The binder covered a mixed surface on the PX domain of human Rho GTPase-activating protein 33: a leucine-rich strand, the proline-bearing loop that follows it, and a neighbouring helix offering both hydrophobic side chains and a glutamate.

The target sequence was: FGHIQLLLSPDREGPSLSGENELVFGVQVTCQGRSWPVLRSYDDFRSLDAHLHRCIFDRRFSCLPELPPPPEGARAAQMLVPLLLQYLETLSGLVDSNLNCGPVLTWMEL

The starting binder, a nanobody, was: EVQLVESGGGLVQPGGSLTLSCAASGFNFRTLQEAWYRQAPGKKRELVAGINLFGTIQYMDSVKGRFTISRDNAKNSVYLQMNSLRAEDTAVYYCARLLLNLDTDEVKWHWGQGTLVTVSS

Every structure and binding effect described here was predicted by computer, not measured. Residues are numbered sequentially along each chain, not by an antibody scheme. Each variant was built on the template, meaning the best design up to that point.

By the model's reckoning, the F54L variant was a far weaker binder than the template. In CDR2, F54 had rested against L85, Q86 and E89 of the target helix. With leucine there, the binder could not be placed reliably, so the value of the broad aromatic ring could only be inferred. F54 stayed.

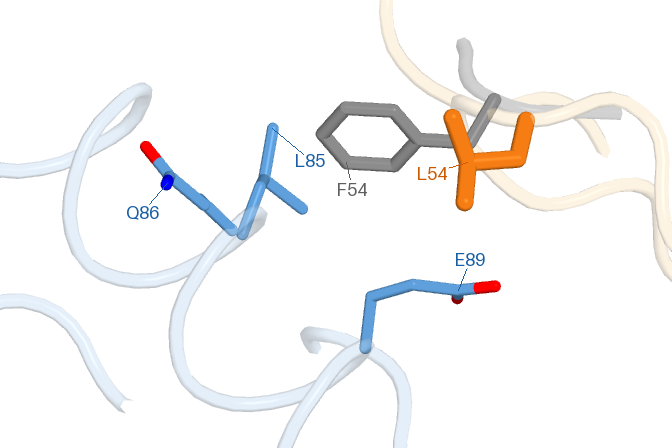
F54L is shown with the old side chain in gray, the new one in orange, and target L85, Q86 and E89 in blue. The close-ups each come from a single predicted structure, whose polar contacts are dashed; the text counts only contacts that most of the models share.

Benchmarked against the template, the variant combining N52A and W109F ranked higher for predicted binding. In CDR2, N52 had touched target L7 and hydrogen-bonded to target E89. A52 simply lay against that glutamate, which now bonded to the binder's backbone at L53, F54 and T56. Backbone amides suit a carboxylate well, and the smaller residue may have let the loop close around it. In CDR3, F109 kept the tryptophan's contacts with target L8, S9 and P10. Neither mutation could be credited alone, and both entered the template.

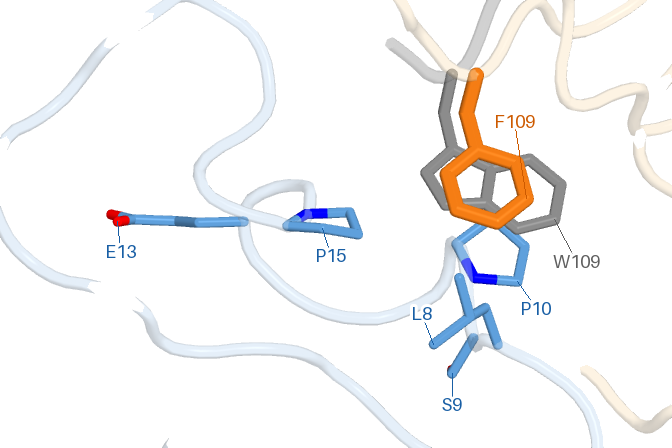
W109F is shown with target L8, S9, P10, E13 and P15.

The binder bearing D105G was predicted to perform much like the template. This CDR3 aspartate had formed a salt bridge with target R75, whereas glycine reached the same arginine through a backbone hydrogen bond. Salt bridges near solvent often contribute little, which may explain the even trade. D105 was kept.

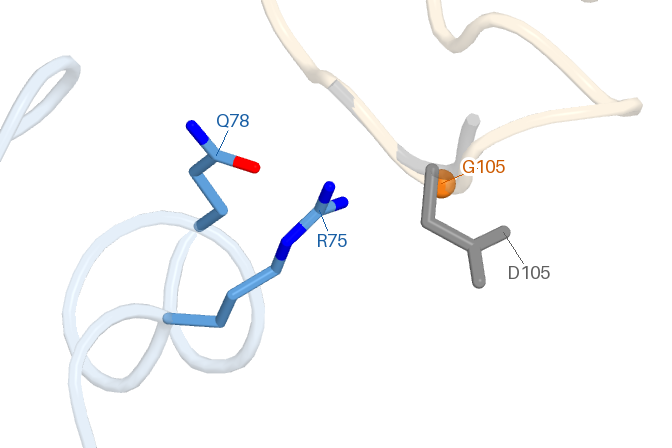
D105G is shown beside target R75 and Q78.

Had Q58L and F109M been adopted, the target would have been held far more weakly, according to the model. In CDR2, L58 still met target Q5 and L7 but lacked the glutamine's hydrogen bond to the backbone of target L6. M109 retained target P10 while losing L8 and S9. Either loss could have loosened the hold along this stretch, and the pair was dropped.

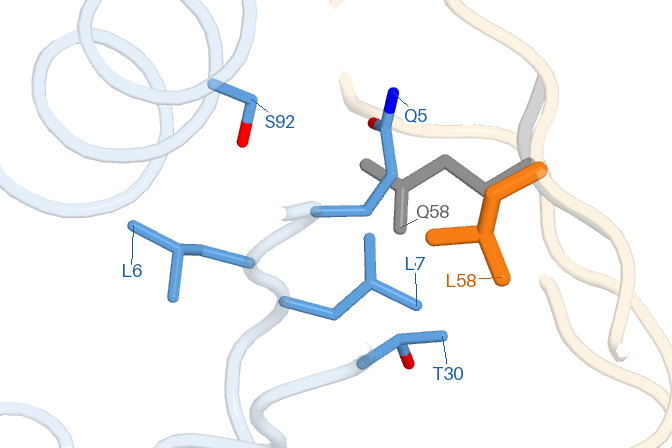
Q58L is shown with target Q5, L6, L7, T30 and S92.

The model judged the Q58Y variant a stronger binder than the template. Tyrosine also gave up the bond to target L6 while staying against target Q5 and L7, so that bond was evidently dispensable. Its flat ring may have covered the strand better, although no new contact accounted for the gain. Y58 was carried forward.

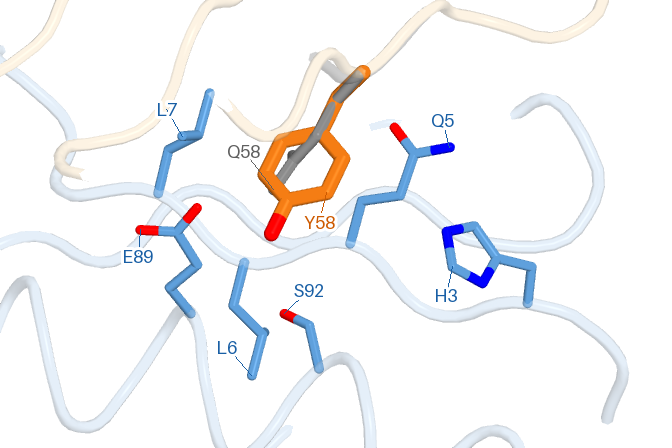
Q58Y is shown among target Q5, L6, L7, E89 and S92.

Set against this template, the Q33V variant ranked far lower for predicted binding. Q33, in CDR1, had touched target L7, L8 and L85 and hydrogen-bonded to the backbone of L8, spanning strand and helix. Valine is shorter, and its side chain cannot make such a bond. The binder adopted a different pose, with V33 against target M79 and P82, suggesting that glutamine had helped fix its orientation. The mutation was discarded.

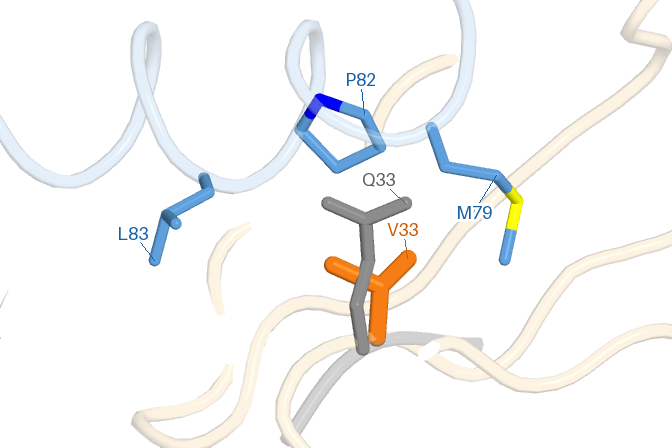
Q33V is shown near target M79, P82 and L83, with the old binder laid onto the new pose.

The binder bearing A52H underperformed the template in the predictions. Histidine kept alanine's contact with target E89, reached target L7 and hydrogen-bonded to target Q5. However, binder L53 lost its backbone bond to E89, and binder Y58 lost touch with L7. The extra bulk seemed to disturb its neighbours, and A52 remained.

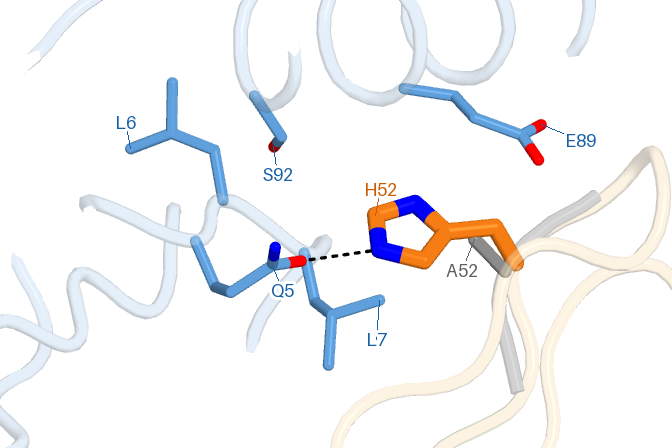
A52H is shown with target Q5, L6, L7, E89 and S92.

With Q33Y in place, the target was expected to be held far more weakly. No trustworthy arrangement of the complex emerged, leaving no new contacts to inspect. A rigid ring probably could not reproduce the glutamine's fit among the target leucines or its bond to the backbone of target L8. Q33 was retained.

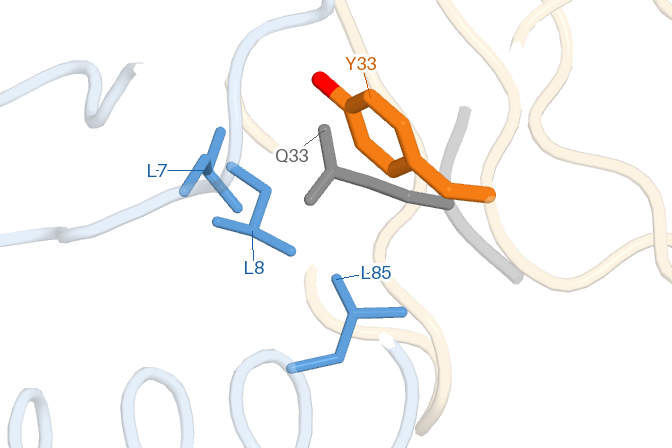
Q33Y is shown beside target L7, L8 and L85.

By the model's estimate, the variant with T56S and F109W was a weaker binder than the template. In CDR2, serine preserved threonine's hydrogen bonds to target E89. Tryptophan still covered target L8, S9 and P10, even adding a bond to the backbone of S9. Elsewhere, binder Y58 left target L7, and binder R45 came near the like-charged target R12. These shifts may have outweighed the added bond, but neither mutation could be singled out, and neither was kept.

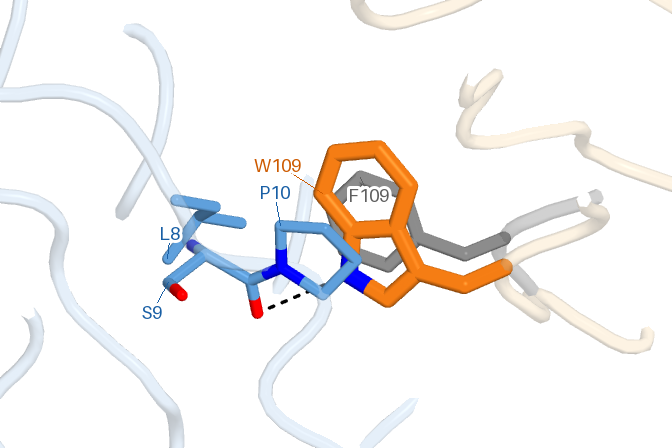
F109W is shown with target L8, S9 and P10.

Compared with the template, the G55N variant ranked about equally for predicted binding. Both glycine and asparagine only grazed target E89 from this CDR2 position, so the new side chain apparently had little to do. Binder D105 gained a salt bridge to target R75, while binder L47 lost contact with target Q28. The template stood.

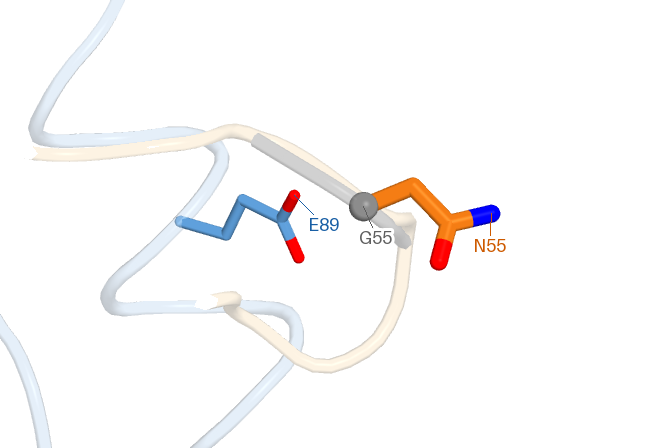
G55N is shown next to target E89.

The binder bearing F54L and F109W was computed to underperform the template. L54 held on to target E89 but lost the phenylalanine's contact with target Q86. W109 covered the same residues as F109, and binder R45 again approached target R12. Reduced helix coverage and charge repulsion were both plausible costs, and both phenylalanines stayed.

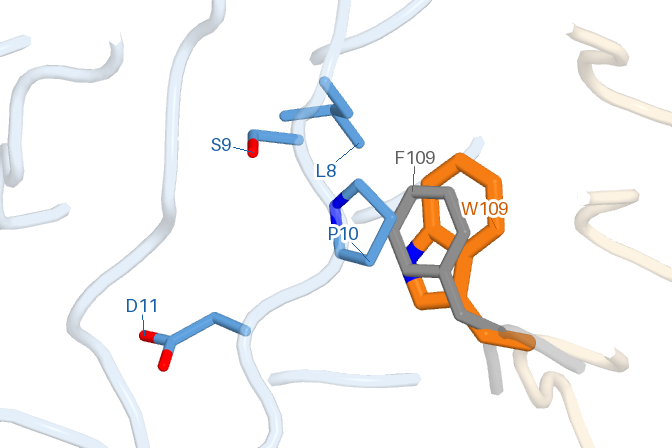
F109W is shown beside target L8, S9, P10 and D11.

With E106D, the target was predicted to be held slightly more tightly. This CDR3 mutation shortened the side chain while preserving its negative charge. Both residues merely brushed target R75 and Q78, so the contacts did not explain the small gain. D106 joined the template.

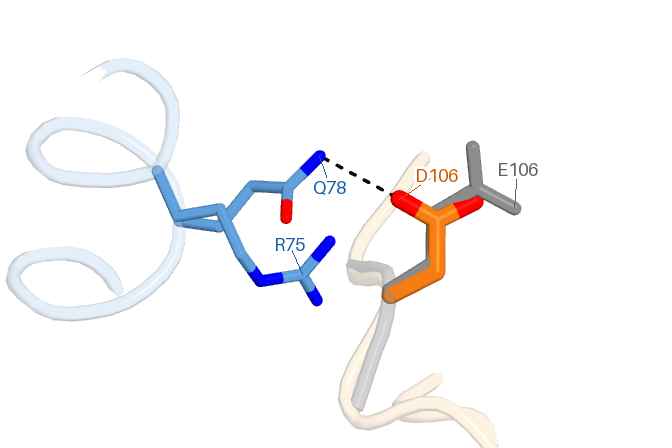
E106D is shown with target R75 and Q78.

In the model's assessment, the Y58R variant was a far weaker binder than the template. Tyrosine had by now settled against target S92 as well as Q5 and L7, and hydrogen-bonded to the serine. Arginine kept that bond and the strand contacts but no longer fitted closely against S92, and binder D61 and D105 shifted their contacts. A flexible, charged chain was probably a poor substitute for a ring beside a target leucine. Y58 remained.

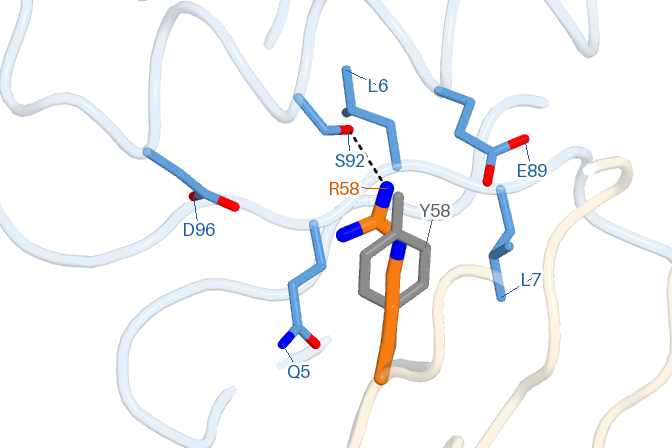
Y58R is shown among target Q5, L6, L7, E89, S92 and D96.

Benchmarked against the template, the F54K variant probably ranked lower for predicted binding. Lysine maintained the backbone bond and contact with target E89 but lost target Q86, as leucine had. It formed no salt bridge with the glutamate, so an opposite charge appeared to offer little in exchange for the ring. The mutation was not adopted.

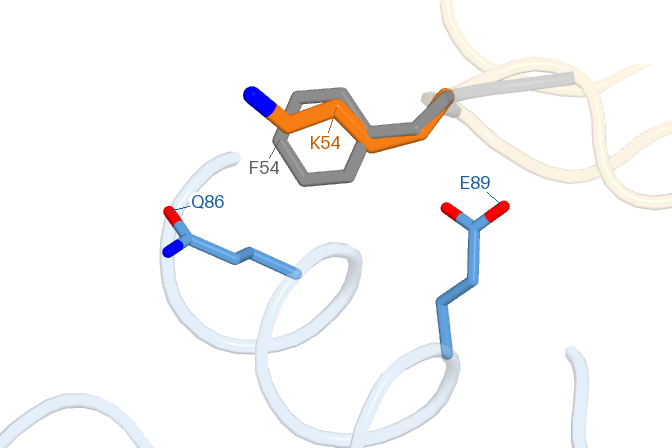
F54K is shown beside target Q86 and E89.

The binder bearing T56S and Y58Q fell short of the template in modelled binding. S56 again preserved the interactions with target E89. Q58 hydrogen-bonded to target S92 and the backbone of target L6, but lacked the tyrosine's close fit against S92. The result agreed with the earlier advantage of tyrosine over glutamine, although the serine might have contributed. Both were set aside.

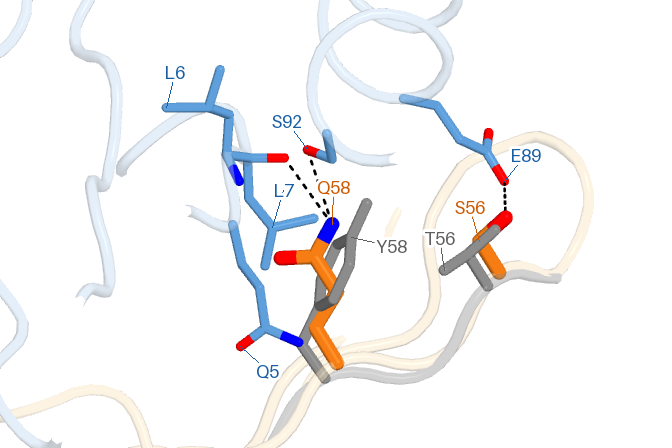
Y58Q and T56S are shown with target Q5, L6, L7, E89 and S92.

Had Y59L and A96F been adopted, the predicted hold on the target would have been far weaker. Y59 in CDR2 and A96 in CDR3 had scarcely reached target Q5 and P10, respectively. L59 now bonded to Q5 through its backbone, and F96 pressed against P10. Meanwhile, binder Y58 lost its close fit with target S92, and binder D61 parted from target G33. The new contacts may have displaced better ones, though the separate effects were unknown. The template was unchanged.

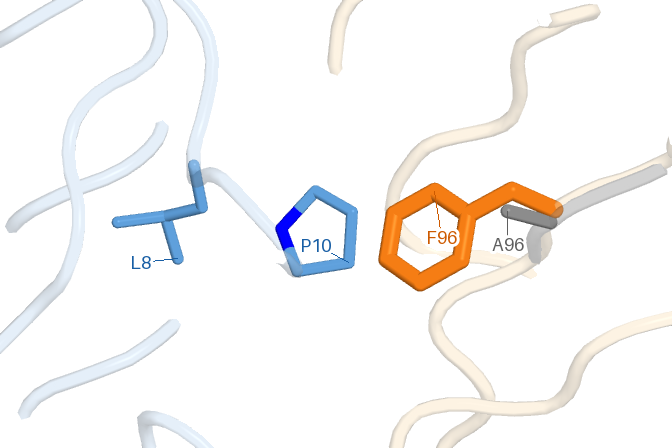
A96F is shown with target L8 and P10.

The best design carried N52A, Q58Y, E106D and W109F. It ranked far above the start for predicted binding, and its interface was modelled with confidence.

Its sequence was: EVQLVESGGGLVQPGGSLTLSCAASGFNFRTLQEAWYRQAPGKKRELVAGIALFGTIYYMDSVKGRFTISRDNAKNSVYLQMNSLRAEDTAVYYCARLLLNLDTDDVKFHWGQGTLVTVSS

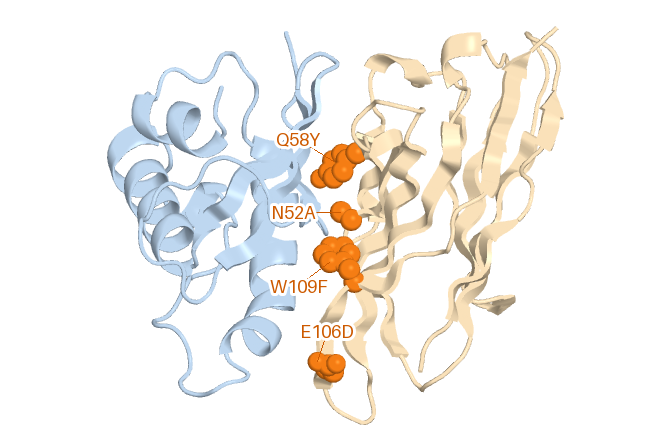
The whole final complex is shown with the target in pale blue, the binder in pale orange, and side chains that differ from the start as orange spheres.

For this target, the predictions favored a binder that cradled target E89 with the CDR2 backbone and the hydroxyl of T56, alongside a small residue at binder position 52. They favored glutamine at binder position 33, linking the target's strand and helix, and aromatic rings on the surrounding surfaces: F54 on the helix, Y58 across target Q5, L7 and S92, and F109 over target L8, S9 and P10. The case for F109 and T56 was less direct, since neither was changed alone. Binder positions 55 and 105 tolerated the substitutions tried, and 106 slightly preferred aspartate. The predictions argued against replacing Q33, adding bulk at 52, or trading the rings at 54 and 58 for aliphatic or positively charged chains, and against gaining new contacts at the expense of this arrangement.